The target was a 5'-3' exoribonuclease 1 SH3-like domain-containing protein from Actinomycetota.

Target sequence: MTEHVDKELNVRDRVINLVDLPGVPAGTAGRVILKNGFDWIRYRVLFDTGAVNGTDVGSLNRAQLTLVNKKGLPV

Starting nanobody, numbered sequentially along the chain: QVQLVESGGGSVQAGGSLRLSCAASGQTSNIEELGWFRQAPGKEREGVAALGTRTGNTYYADSVKGRFTVSLDNAKNTVYLQMNSLKPEDTALYYCAAYDPSAGYYYGEYDYNYWGQGTQVTVSA

This is the structural model for those sequences.
């Protein structure tokens, strides 16, 4: 069963994107840098794409991200 | 800087429809999210719908899901809110808002940094 309620991510959490995002191929590691929780939760992640300052993408939903540990493995 | 101008508000009977527009102008290239908020008299402002301009992700308050649709016309820098099956409780002043991370970047905080003046929507029973 792959269905479950994913736990909210927090700022500083390590993540990998599950889908291609603008400038960020699926499977790229990053860190959550913003969590916007008005009436719905959106995330901004700074991805390690190799660009000088990384690549950040906002307005991400939980389903597009997987929480990982320091070794980049799902937790 | 970014300017947001809403239009399309008005009065309608319950069950009716309205389409709100919000034209964005100025330094719009860094806008990452456009959203619609509303505030009824005596209540706190609440989020209605939002759209990620780069991701295409859409977000809706539970109270409007299935009735409202947010969309974007990139060529016109205009975000729309199609409001169908309107109810009296939808009566409020509706605001357009924009998130520009270069103008107000905050860890863990809500950060819509540009706001329109609002357009009134009134739904009579």

Every structure and effect reported here came from prediction, not measurement.

Trial 1 combined T55S and Y59L in CDR2, and the variant was predicted to be a compromised binder. The binder's Thr55 had only grazed the target, but Tyr59 had rested on target Trp40, Arg42 and Asn61 and hydrogen-bonded to the backbone of Ser59 and Asn61. Leucine lacks that hydroxyl, a possible cost, though the variant could not be placed reliably.

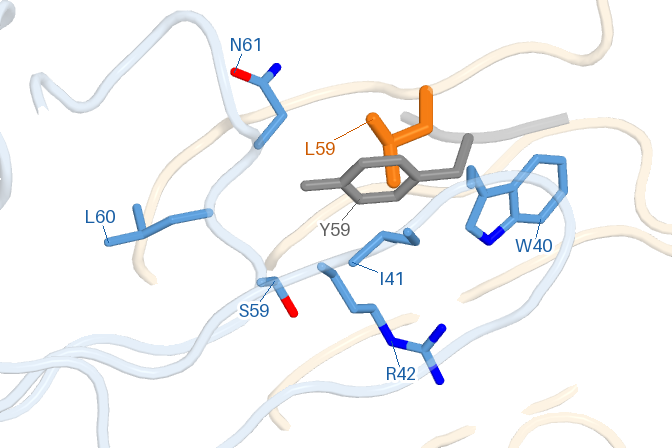
Y59L near target Trp40, Arg42 and Asn61, with the old side chain gray, the new one orange and target residues blue. Each close-up shows one of several predicted models, with close polar atoms joined by dashes; the text goes by what most predictions agree on, which may be fewer bonds.

With N57L (CDR2) and Y99Q (CDR3) in trial 2, the modelled target was engaged better than by the parent. Binder position 57 traded hydrogen bonds to target Ser59 and Gln64 for packing against Leu60 and Gln64. Position 99 moved from brushing target Leu34 and Arg44 to brushing Asn36, and binder Arg54 gained a hydrogen bond to the Asp56 backbone. Both edits were kept.

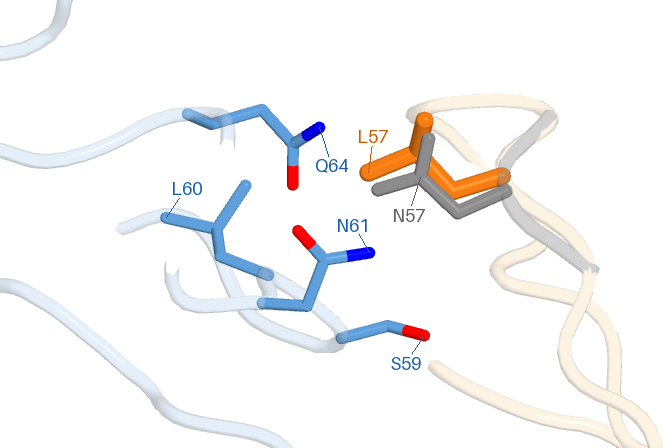
N57L beside target Ser59, Leu60 and Gln64.

With Q99Y in trial 3, the predicted complex seemed more loosely bound, so Gln99 stayed. The glutamine was preferred in this parent, although its faint contact with target Asn36 hardly explained why, and the tyrosine variant had no dependable pose.

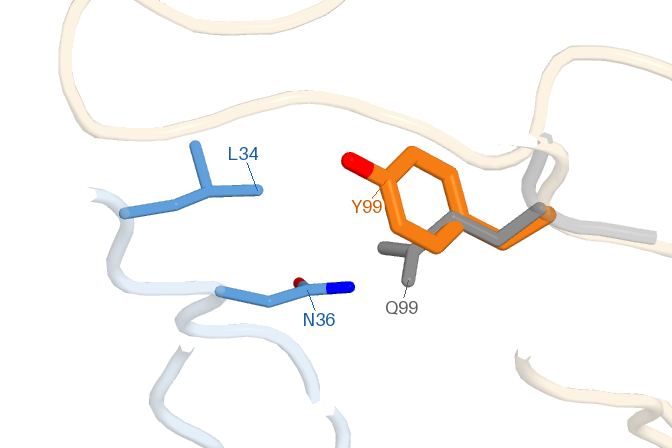
Q99Y near target Leu34 and Asn36.

Trial 4 tested E33L (CDR1) with Y110W (CDR3), and predicted binding worsened sharply. Binder Glu33 had formed a salt bridge with target Arg42 and a hydrogen bond to Ser59, while Tyr110 had lain against Phe38. No clear pose emerged. Leucine can make neither polar interaction, a plausible cause, but the bulkier tryptophan may have contributed.

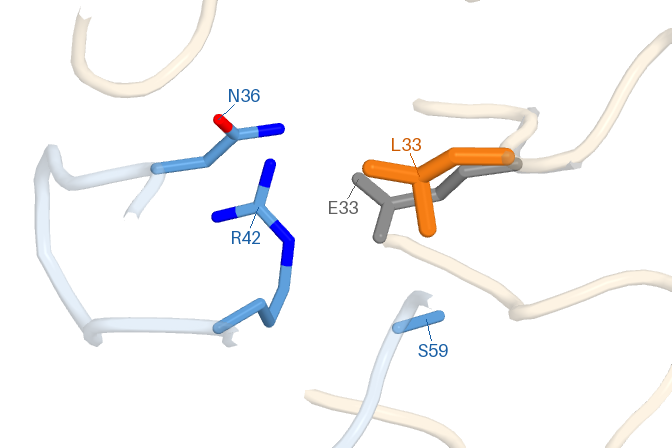
E33L laid onto the earlier design's pose, near target Arg42 and Ser59.

In trial 5, calculations indicated that R54N (CDR2) with Y106W (CDR3) disfavored complex formation. Binder Arg54 had reached the backbone of target Asp56 while sitting near the like-charged Arg44, and Tyr106 had just skimmed Leu34. Removing that possible repulsion did not rescue the pair, whose placement was uncertain.

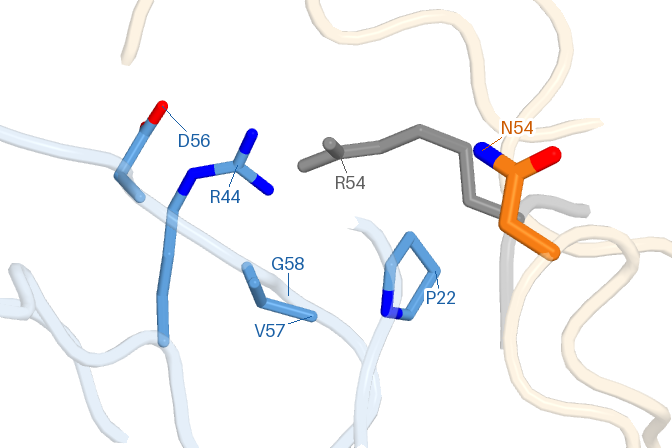
R54N near target Arg44 and Asp56.

The trial 6 variant, T55S with Y112W (CDR3), behaved as a badly compromised binder in the model. Both original side chains had made only light contact, Thr55 with target Pro22 and the stretch from Val57 to Leu60, and Tyr112 with Phe38 and Arg42. With no reliable new pose, the contacts left the loss unexplained.

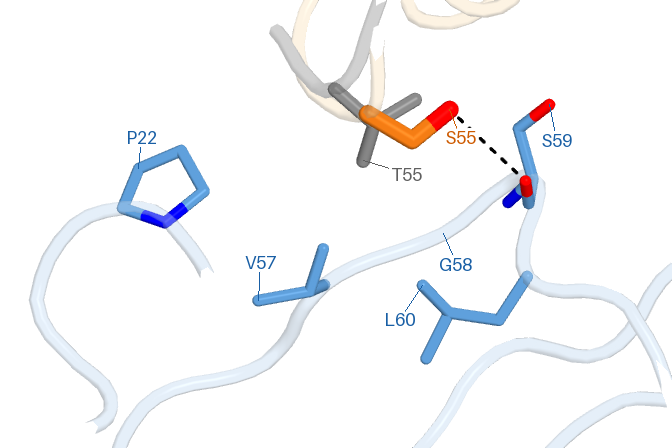
T55S near target Pro22, Val57 and Ser59.

With L51V and Y59L in CDR2 in trial 7, the target was predicted to be engaged far worse than by the parent. Binder Leu51 had scarcely met target Ser59, whereas Tyr59 had supplied packing around Trp40 and hydrogen bonds to the target backbone. Losing those may have mattered in this pose, but the variant gave no trustworthy structure.

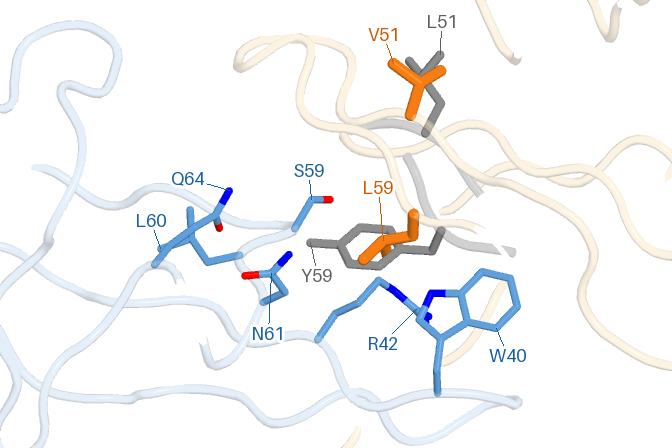
Y59L and L51V near target Trp40, Arg42, Ser59 and Asn61.

With L57N in trial 8, the computed complex seemed more tightly bound, and the edit was kept. The restored asparagine again hydrogen-bonded to target Gln64 and the Ser59 backbone, which apparently suited this site better than leucine's packing. The gain in trial 2 therefore probably came from Y99Q.

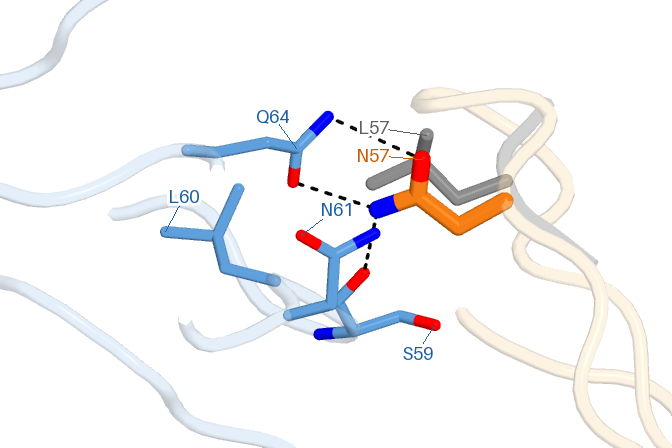
L57N beside target Ser59, Leu60 and Gln64.

Trial 9 brought together G52D, T55S and Y59L in CDR2, and predicted binding improved greatly. The pose shifted. Where Gly52 had only grazed target Ser59, Asp52 formed a salt bridge with Arg44 and hydrogen-bonded to Gly58 and Ser59. Binder Ser55 gave up threonine's hydrogen bond to Ser59 and settled against Pro22 and Val57. Leu59 lost tyrosine's hydrogen bond but still packed against Trp40 and Asn61.

Elsewhere, binder Phe37 met target Trp40 and Arg54 formed a salt bridge with Asp56, while Asn57 let go of Gln64. Since T55S and Y59L had fared poorly together in trial 1, the new carboxylate was the likeliest driver, though it was not tested alone here. All three edits were carried forward.

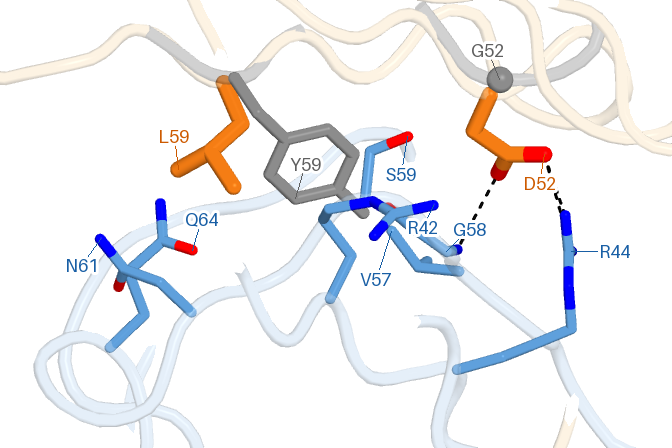
Y59L and G52D near target Arg44, Gly58, Ser59 and Asn61, with the old binder laid onto the new pose.

In trial 10, calculations indicated that Q99Y with Y106H favored complex formation, and both were kept. Binder position 99 exchanged a hydrogen bond to target Asn36 for packing against Leu34 and Asn36. Tyr106 had brushed Ile33 and Leu34, and His106 made no lasting contact. The shifted pose may have given Tyr99 a better seat than in trial 3, but the two edits could not be separated.

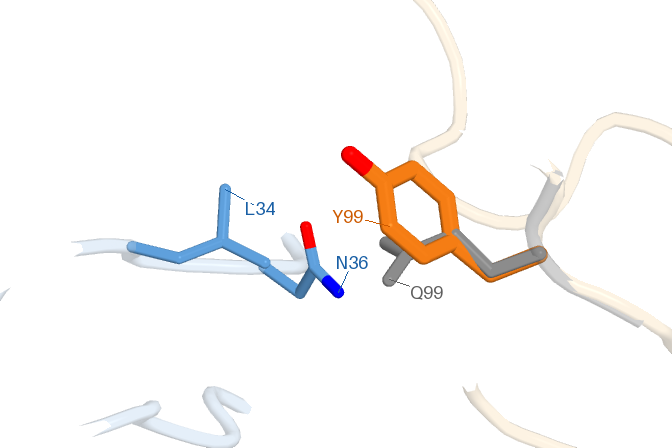
Q99Y beside target Leu34 and Asn36.

The trial 11 variant, D52N, was predicted to be a severely compromised binder. Asparagine is nearly the same shape as aspartate but cannot form its salt bridge with target Arg44. No convincing pose remained, which suggested that the negative charge anchored this arrangement.

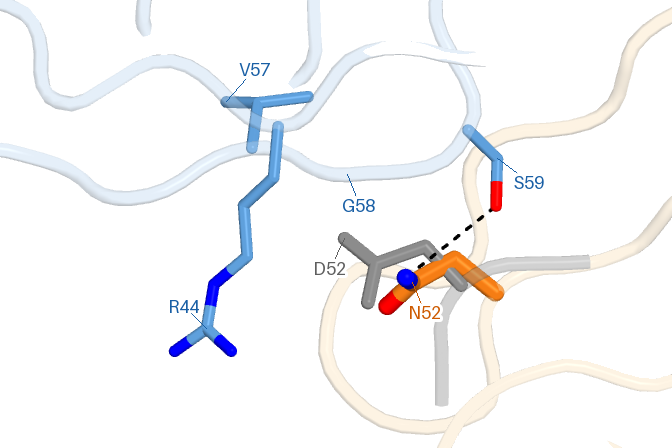
D52N near target Arg44, Gly58 and Ser59.

With R54L, S55K and L59I in trial 12, the modelled target was engaged much less well than by the parent. Binder Leu54 merely packed against target Asp56, without arginine's salt bridge. Lys55 kept the contacts with Pro22 and Val57 and added a hydrogen bond to the Asp56 backbone. Ile59 stayed on Trp40 but traded Asn61 for Arg42 and Leu60, and binder Glu33 lost its bond to the Ser59 backbone. The missing charge pair was one likely cost.

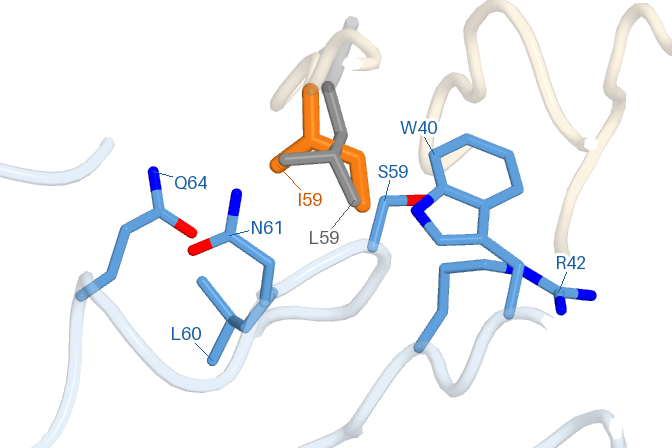
L59I near target Trp40, Arg42, Leu60 and Asn61.

With E33H in trial 13, the predicted complex seemed far more loosely bound and had no settled pose. Binder Glu33 had paired with target Arg42 and hydrogen-bonded to both the side chain and backbone of Ser59. Histidine, like leucine earlier, lacks a negative charge, so this site appeared to need an acid.

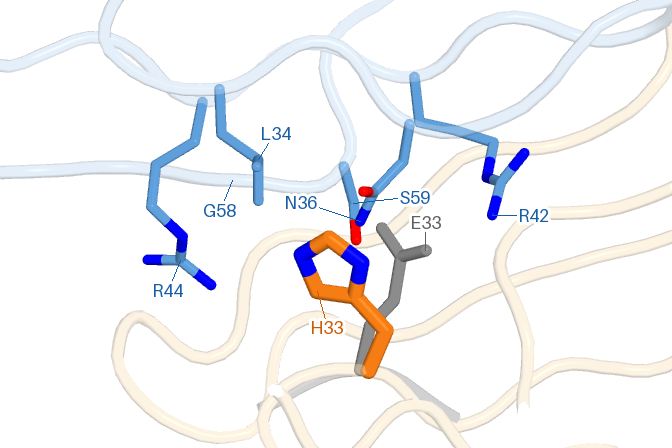
E33H laid onto the earlier design's pose, near target Arg42 and Ser59.

Trial 14 paired L51N with Y99H, and predicted binding worsened. Binder position 51 stayed in faint contact with target Ser59. His99 hydrogen-bonded to Asn36 but gave up tyrosine's packing on Leu34 and Asn36, much resembling Gln99 in this pose. That lost packing may have been the cost, though L51N could also have disturbed the binder itself.

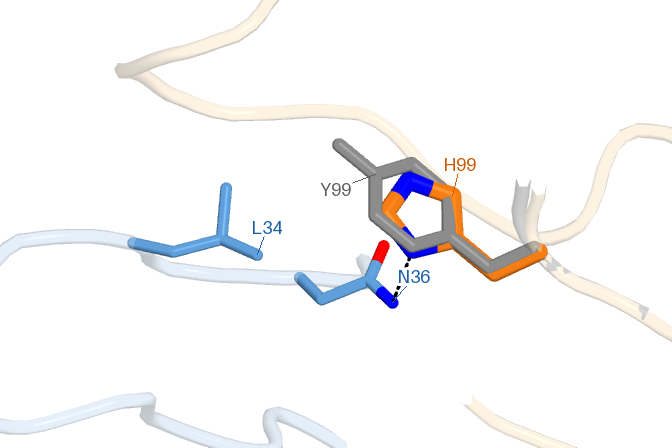
Y99H near target Leu34 and Asn36.

In trial 15, calculations indicated that R54E with S55I strongly disfavored complex formation. Binder Ile55 lay against target Pro22 and Val57 as serine had. Glu54 lost the salt bridge to Asp56 and found no stable partner, even with Arg44 nearby. As in trial 12, either the lost arginine or a larger residue at 55 could have been responsible.

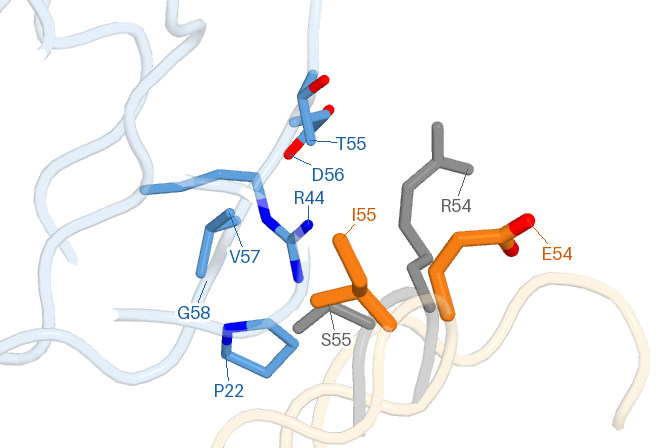
S55I and R54E near target Pro22, Arg44, Asp56 and Val57.

The trial 16 variant, Y99V with D111N in CDR3, behaved as a weaker binder in the model. Binder Val99 no longer reached target Leu34 and only skimmed Asn36 and Arg42. Asn111 lost aspartate's salt bridge to Arg42 and most of its contact with Gly37, and binder Glu33 lost its bond to the Ser59 backbone. Either edit could have explained the decline.

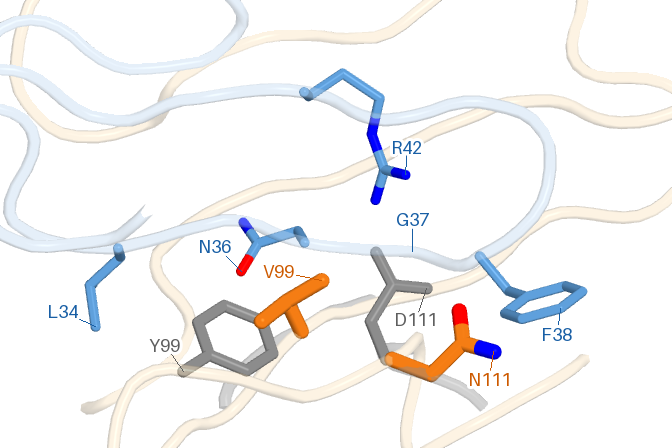
D111N and Y99V near target Leu34, Asn36, Gly37 and Arg42.

The best design was that of trial 10, which differed from the start by G52D, T55S, Y59L and Y106H. It was predicted to bind far better, with a confidently modelled interface.

Final sequence: QVQLVESGGGSVQAGGSLRLSCAASGQTSNIEELGWFRQAPGKEREGVAALDTRSGNTLYADSVKGRFTVSLDNAKNTVYLQMNSLKPEDTALYYCAAYDPSAGYHYGEYDYNYWGQGTQVTVSA

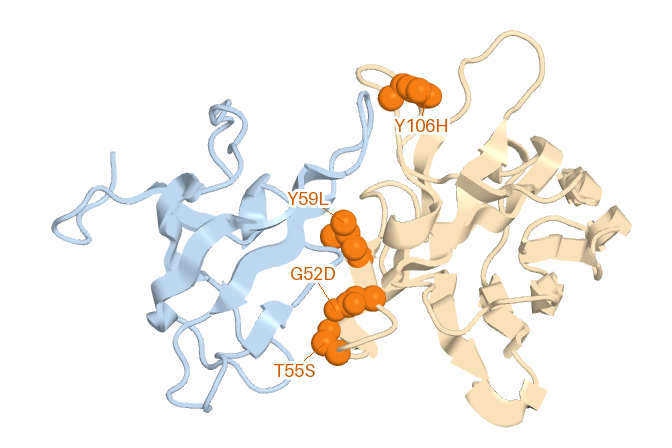
The whole final complex, with the target pale blue, the binder pale orange and side chains that differ from the start as orange spheres.

Overall, the predictions favored acids facing the target's Arg42 and Arg44. Binder Glu33 and Asp52 had the clearest support, with Glu32 and Asp111 adding salt bridges. Asn57 offered hydrogen bonds to the target backbone, and Phe37, Ala50 and Leu59 covered target Trp40. Evidence from combined edits also favored Arg54 opposite Asp56, a small residue at 55 and, in the final pose, tyrosine at 99 against Leu34 and Asn36. The predictions argued most firmly against removing the charge at 33 or 52, and less decisively against replacing Arg54 or putting tryptophan at 106, 110 or 112.